# A minibinder against a putative zinc ribbon domain-containing protein

The starting design, a 91-residue minibinder, laid its second helix against a helix of its target, a putative zinc ribbon domain-containing protein. Its fourth helix and nearby loops reached the target's N-terminal strands and an adjoining helical patch.

Target: MVQKTICQSCGTPIVSEEEFGTNADGSLNYEYCRKCFQNGKFTEPNITMEEMIKKVATEMIEIEKIPSKYAYKIAREYIPELKRWRSGPKS

Starting binder: NEYEEVLEELEELEEELAQMPSPYSKFLRILVRIFKEIFKDFVKRVRKNPSAKARKIFRKYKRIIRLFKRAKKQNDLALLRILRKGVFKVQ

Predicted starting complex, target first:
């Protein structure tokens, strides 16, 4: 059964098994995507939230051709609410 | 006054999604809010310069609204992907 989720690091919808991240034991991680999380670790462990916002917005602009205004609006509103970027309790 | 009816539908959708706590619903709500901005700009342009082309564009907006309603009801990440691209290609 394919679990569907939204990556809690970069916000991308994950709709197939090859898109899920991997834990240290090789099993699938259902919270993060393959680009963000591999072998039990974030692939960019030192990236800041602001850098992730810019990275995600830039990908939306360049790859998906979303207008810059709306790409940044989406990223600025959505990225801070994802698990990776929330402190728990809420900051 | 079919433009105002569409705006009311979008406002109702946004309010309904605000009551839903999932990451999916939060992302969908952001897209609805952006789409509402885009639609308001369309209405302003049509009111300043009525044209026969506006009717075809309006039908595309209505199709996107039906997709939003289906995405809310079905909690479908594939529809979310389609909407993320489709919101910006209505013109």
């Amino acid at each position: 059964m394919v679990q569907k989720t939204i990556c809690q690091s970069c916000g991308t919808p994950i709709v197939s098994e090859e898109e899920f991240g991997t834990n240290a034991d090789g099993s699938l991680n259902y919270e993060y995507c393959r680009k963000c999380f591999q072998n039990g670790k974030f692939t960019e462990p030192n990236i800041t939230m602001e850098e992730m916002i810019k990275k995600v917005a830039t990908e939306m602009i360049e790859i998906e051709k979303i207008p810059s205004k709306y790409a940044y609006k989406i990223a600025r509103e959505y990225i801070p609410e994802l698990k990776r970027w929330r402190s728990g309790p809420k900051s | 006054n079919e433009y105002e009816e569409v705006l009311e539908e979008l406002e109702e959708l946004e309010e309904e999604l605000a009551q839903m706590p999932s990451p999916y619903s939060k992302f969908l709500r952001i897209l609805v809010r952006i789409f509402k901005e885009i639609f308001k700009d369309f209405v302003k342009r049509v009111r300043k310069n009525p044209s026969a082309k506006a009717r075809k564009i309006f039908r595309k907006y209505k199709r996107i609204i039906r997709l939003f309603k289906r995405a809310k009801k079905q909690n479908d990440l594939a529809l979310l992907r389609i909407l993320r691209k489709g919101v910006f290609k209505v013109q």

All structures and binding outcomes here were computed, with no experiment behind them. Each candidate carried swaps in the binder and was compared with the parent, the best design so far.

## The central helix and its flanks

The first candidate combined F27K, I34G and K36R. Binder Phe27 had rested on target Ile74 and Tyr78, and Ile34 on target Tyr70, Lys73 and Ile74; Lys36 had no steady partner. With these swaps in place, predicted binding was far worse. No reliable bound arrangement emerged, plausibly because charge entered a hydrophobic patch while glycine loosened the helix.

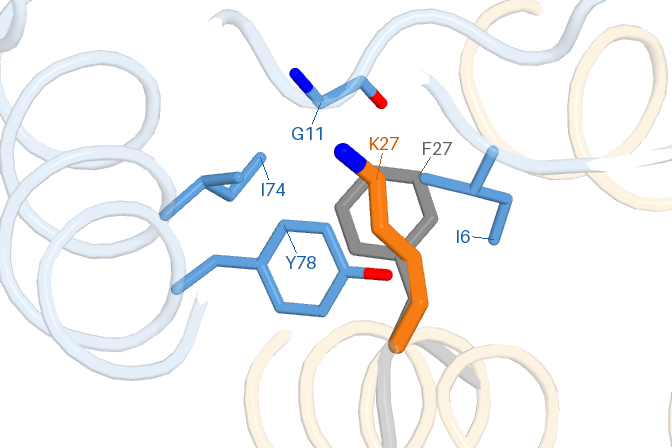
F27K overlaid on the parent's pose, with the old side chain gray, the new one orange, and target Ile6, Ile74 and Tyr78 blue. Throughout, dashed lines are the polar contacts of just the one model drawn; the text goes by what most predictions agree on, which may be fewer bonds.

Next came I30L, L77S and R81K. Binder Ile30 had touched target Ile74, Glu77 and Tyr78; Leu77, target Lys4, Thr5, Ile6 and Pro13; and Arg81, target Pro13, Val15 and Glu19. This binder was a comparable predicted hit, and the parent stayed. Leu30 lost target Tyr78, Ser77 hydrogen-bonded to target Thr5, and Lys81 kept the salt bridge to target Glu19. Gains may have offset losses.

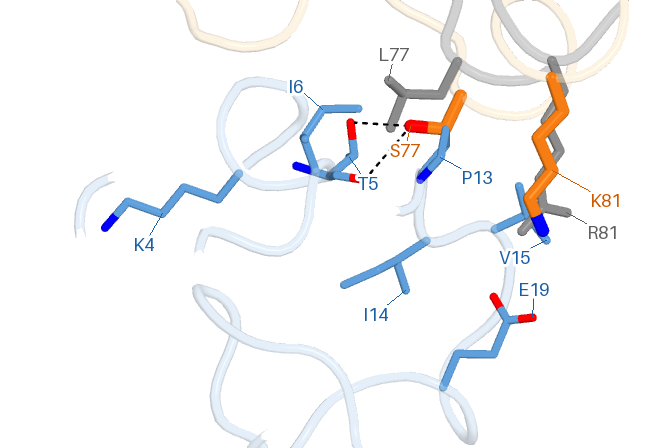
L77S and R81K beside target Thr5, Pro13, Val15 and Glu19.

I30V, I38M and F88L altered binder Ile30 again, along with Ile38, which lay on target Tyr70, and Phe88, which covered target Ile66, Pro67 and Tyr70. The variant probably bound worse, by prediction. Met38 kept its partner, but Val30 lost target Tyr78 and Leu88 held only target Ile66, suggesting thinner hydrophobic coverage.

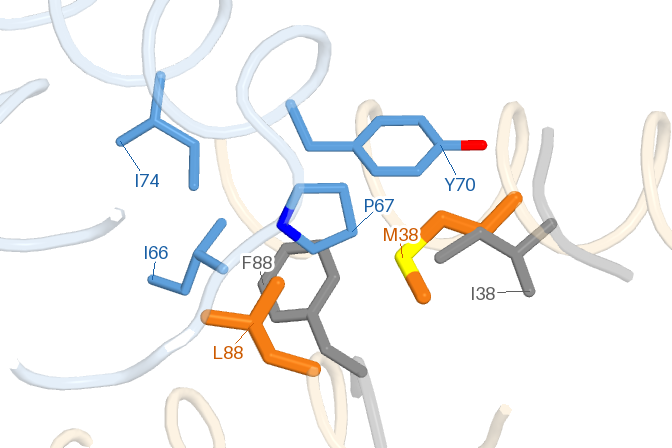
F88L and I38M beside target Ile66, Pro67 and Tyr70.

I34A alone shortened the side chain lying across target Tyr70, Lys73 and Ile74. Modelled engagement waned. Ala34 only grazed target Tyr70, and binder Glu37 lost its salt bridge to target Lys73. The methyl group probably left a gap.

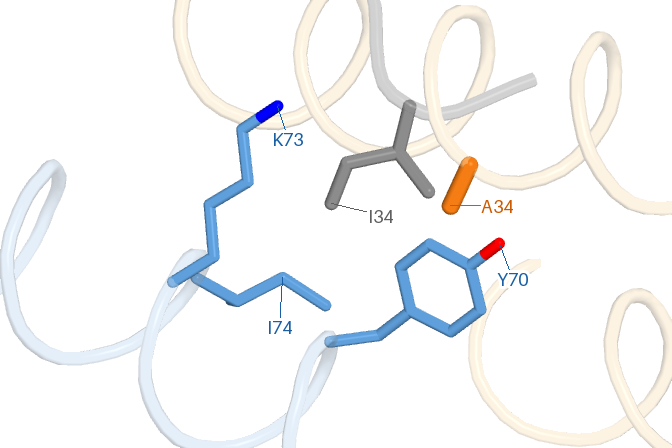
I34A beside target Tyr70, Lys73 and Ile74.

F27Y added a hydroxyl to the ring resting on target Ile74 and Tyr78. Carrying it, the binder was expected to attach more firmly, and it became the parent. Tyr27 kept the same partners, so the contacts did not explain the gain.

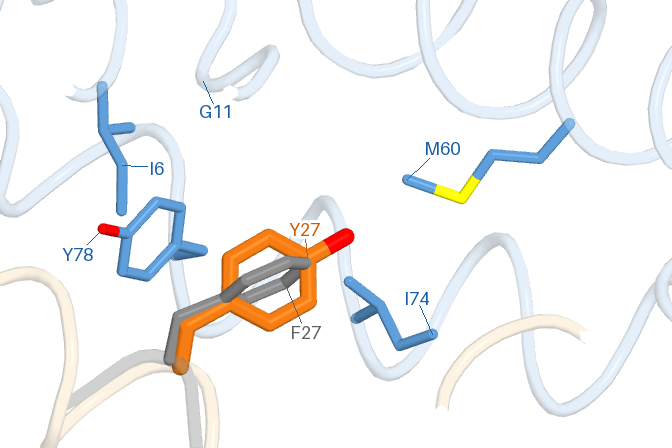
F27Y among target Ile6, Gly11, Met60, Ile74 and Tyr78.

## Around target Tyr70

I34A was then made alongside Tyr27, again trimming the side chain on target Tyr70, Lys73 and Ile74. With it in place, computed binding was far worse. Ala34 scarcely reached target Tyr70, and binder Pro23 lost its backbone hydrogen bond to target Tyr78. Tyr27 apparently could not compensate for the gap.

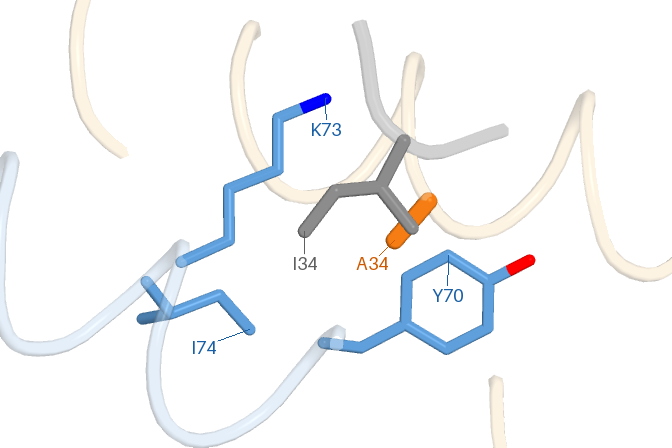
I34A facing target Tyr70, Lys73 and Ile74.

E37S, I38Y and L77K replaced the binder's Glu37, paired with target Lys73; Ile38, on target Tyr70; and Leu77, on the target's strands. The result was a far weaker predicted hit. It had no dependable placement on the target, leaving the responsible swap unclear.

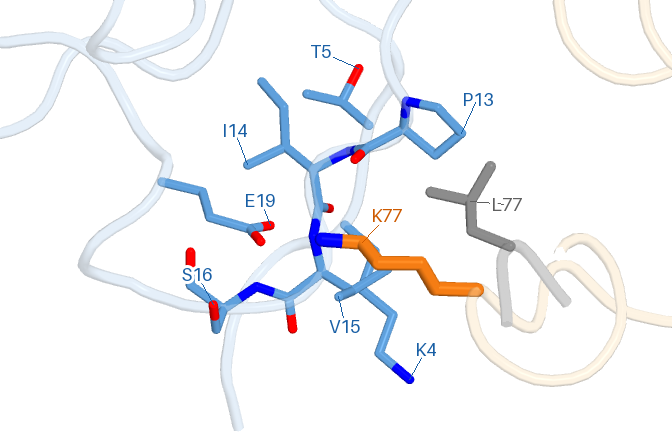
L77K overlaid on the parent's pose, near target Lys4, Thr5, Pro13 and Val15.

Another candidate joined I34A, I38Y and L79D. Both isoleucines had touched target Tyr70, whereas binder Leu79 had no steady contact. This variant probably bound better, by prediction, and became the parent. Tyr38 lay on target Tyr70, while binder Ala34 and Leu31 met target Ile74. Binder Asp41 gained a salt bridge to target Lys69 and a hydrogen bond to target Tyr70, although binder Glu37 lost its bridge. A small residue at 34 may have suited a bulky neighbour one turn away, but no swap was isolated as the cause.

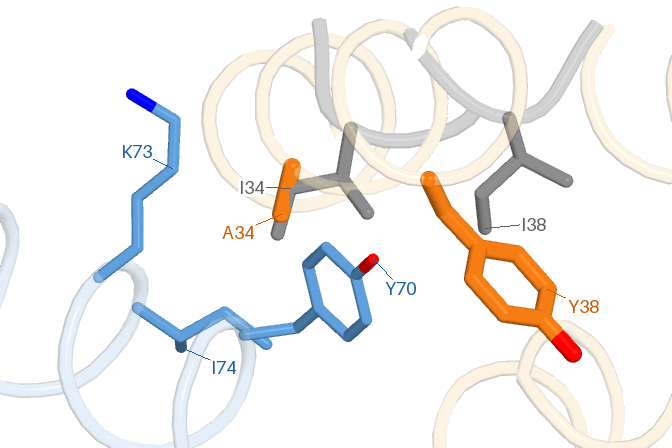
I34A and I38Y beside target Tyr70, Lys73 and Ile74.

## The hydrophobic face and its charged rim

Y27L, I30M and A78K followed. Binder Tyr27 and Ile30 had shared target Ile74 and Tyr78, while Ala78 brushed target Val15. Predicted engagement fell sharply. Neither Leu27 nor Met30 reached target Ile74, and Lys78 found no lasting partner. Uncovering that isoleucine was a likely cost.

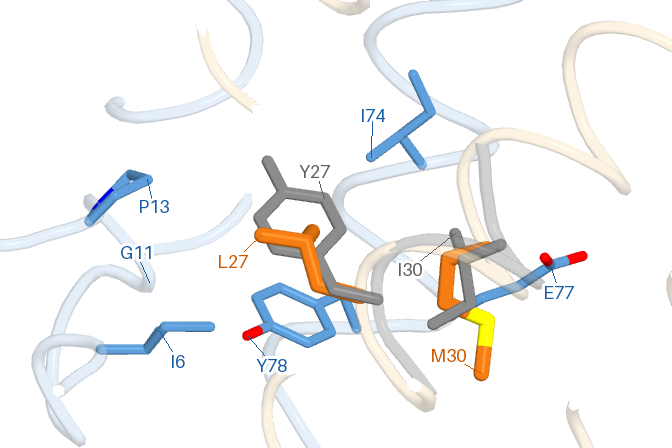
Y27L and I30M beside target Ile6, Ile74, Glu77 and Tyr78.

A34L enlarged the alanine sitting on target Ile74. Carrying it, the binder was expected to attach far less firmly. Leu34 reached target Tyr70, Lys73 and Ile74, but binder Asp41 lost its links to target Lys69 and Tyr70. With Tyr38 present in the binder, extra bulk probably displaced this polar arrangement.

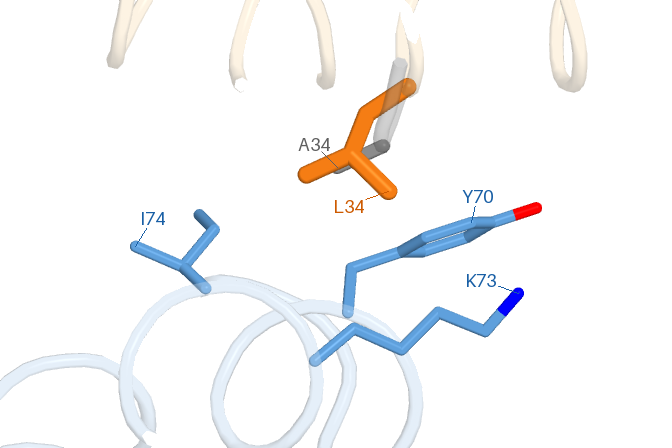
A34L beside target Tyr70, Lys73 and Ile74.

Y38H, R81K and K85Y changed binder Tyr38, on target Tyr70; Arg81, bonded to target Pro13 and Glu19; and Lys85, against target Glu64. With these in place, modelled binding was far worse. His38 kept its partner, but Lys81 made no salt bridge and Tyr85 no steady contact. Lys81 had been tolerated earlier, so the other swaps or the context probably mattered.

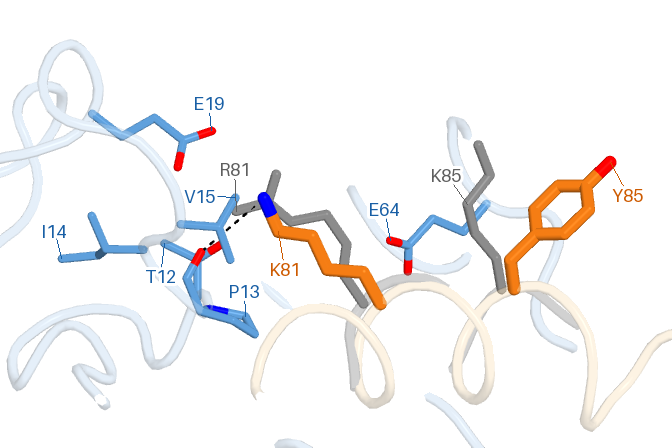
R81K and K85Y with target Pro13, Val15, Glu19 and Glu64.

R33Y, A78V and F88W came together. Binder Arg33 had paired with target Glu77, Ala78 had skimmed target Val15, and Phe88 had covered target Ile66, Tyr70 and Ile74. This binder was a much weaker computed hit. Val78 settled on target Val15, but Tyr33 merely grazed target Lys73, and Trp88 traded target Ile74 for Pro67. Losing the salt bridge may have contributed.

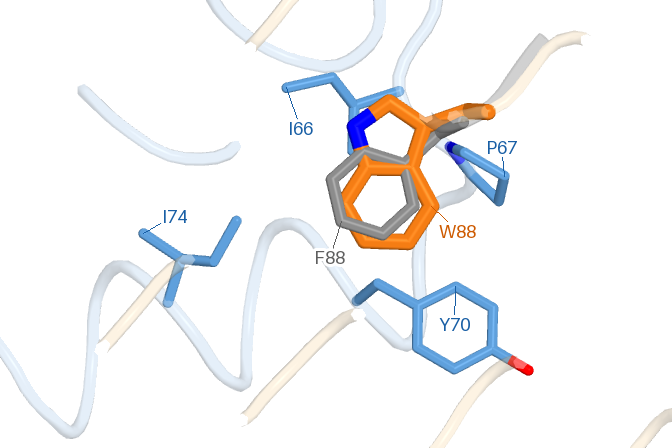
F88W beside target Ile66, Pro67, Tyr70 and Ile74.

A34L, D76S and K89R replaced binder Ala34, on target Ile74; Asp76, paired with target Lys4; and Lys89, bonded to the backbone of target Glu64. The variant was predicted to bind far worse. Arg89 kept its bond, Ser76 lost contact, and binder Asp41 again lost its partners, consistent with crowding by Leu34.

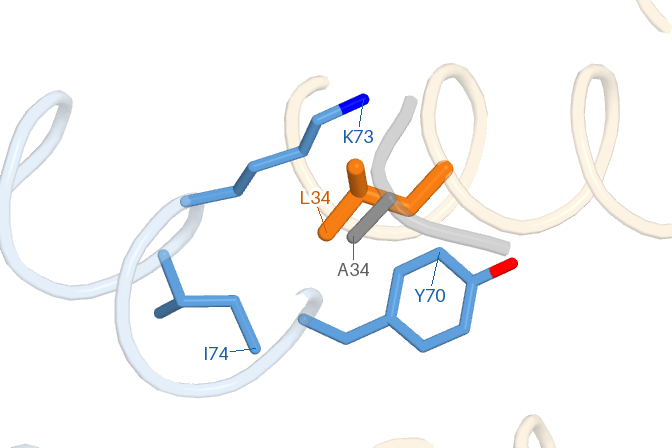
A34L facing target Tyr70, Lys73 and Ile74.

I30N, D41F and R84V spanned the interface. Binder Ile30 had touched target Ile74, Glu77 and Tyr78; Asp41, target Lys69 and Tyr70; and Arg84, target Met60, Glu64 and Ile66. Computed engagement dropped steeply. No trustworthy complex emerged, perhaps because hydrophobic packing and charge pairing were removed together.

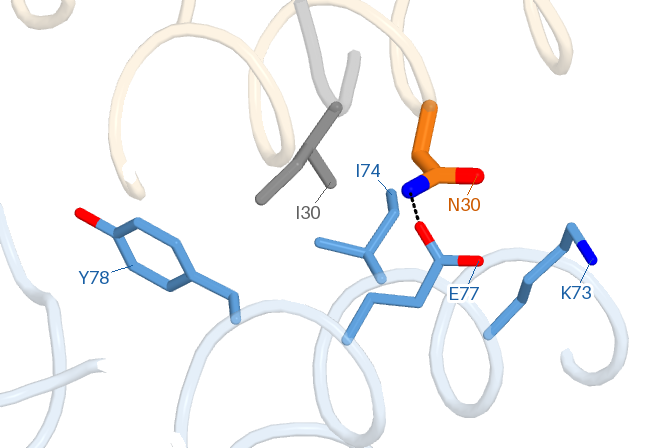
I30N overlaid on the parent's pose, near target Ile74, Glu77 and Tyr78.

## Where the target's strands meet its helix

P23Q, I30V and D76G changed binder Pro23, lightly touching target Ile6 and Tyr78; Ile30, on target Ile74, Glu77 and Tyr78; and Asp76, paired with target Lys4. Carrying these, the binder was expected to attach more firmly, and it became the parent. Gln23 lay against target Ile6 and hydrogen-bonded to its backbone, while Val30 kept the isoleucine's partners. Gly76 gave up the salt bridge, and binder Leu77 exchanged its packing for a backbone hydrogen bond to target Lys4. The new bonds plausibly outweighed the losses, though no swap could be credited alone.

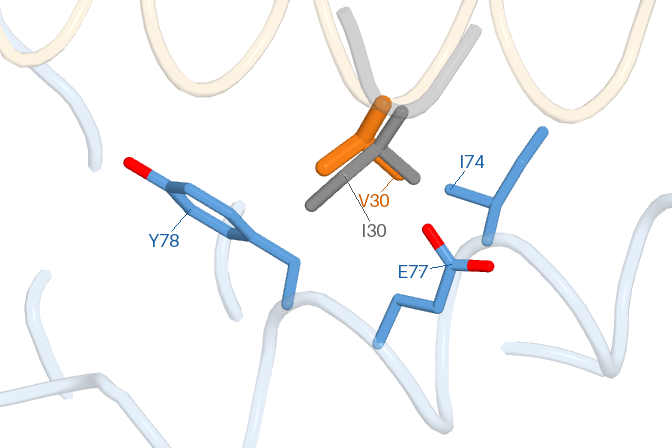
I30V beside target Ile74, Glu77 and Tyr78.

Q23H replaced the glutamine bonded to target Ile6. With it in place, predicted binding was about the same, and the parent stayed. His23 touched target Ile6 and Gln8, and a backbone hydrogen bond to target Tyr78 replaced the earlier one, apparently an even trade.

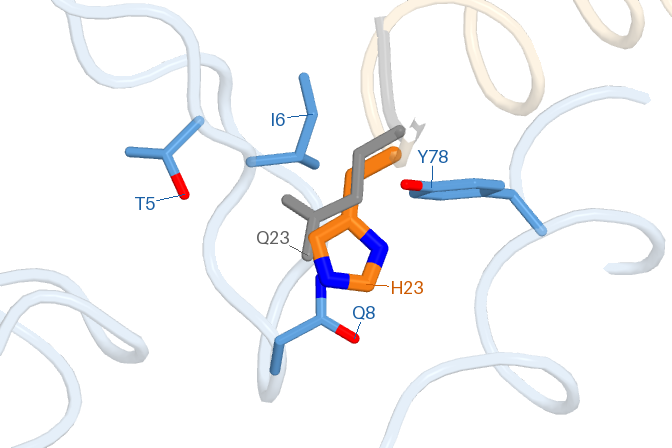
Q23H beside target Thr5, Ile6, Gln8 and Tyr78.

## The whole interface

The best design carried P23Q, F27Y, I30V, I34A, I38Y, D76G and L79D, and its predicted binding was far better than the start's.

Final binder: NEYEEVLEELEELEEELAQMPSQYSKYLRVLVRAFKEYFKDFVKRVRKNPSAKARKIFRKYKRIIRLFKRAKKQNGLADLRILRKGVFKVQ

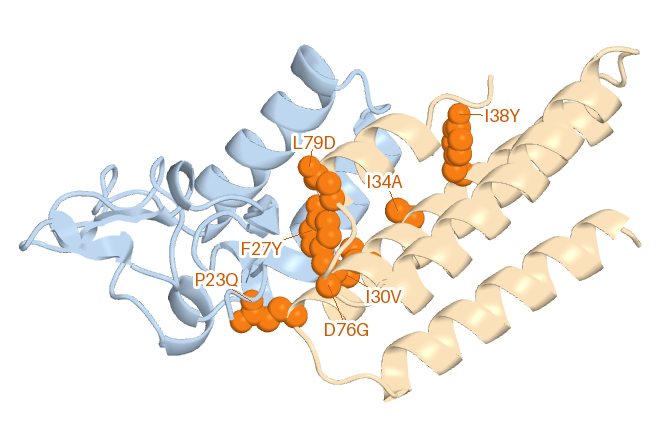
The final complex, with the target pale blue, the binder pale orange, and side chains differing from the start as orange spheres.

The predictions favored hydrophobic cover over target Ile74 and Tyr78, supplied by tyrosine at binder position 27 and a branched aliphatic residue at 30. Around target Tyr70, they favored binder Ala34 and Tyr38 together, with Asp41 making polar links and Phe88 extending to target Ile66. At the rim, the best design kept binder Arg33, Arg81 and Arg84 opposite target Glu77, Glu19 and Glu64, respectively. Either glutamine or histidine at binder position 23 suited target Ile6.

The predictions disfavored combinations that put lysine or asparagine on the hydrophobic face, replaced binder Phe88, or removed those arginines' salt bridges. The preferred size at binder position 34 depended on context: alanine was to be avoided alongside Ile38, and leucine alongside Tyr38.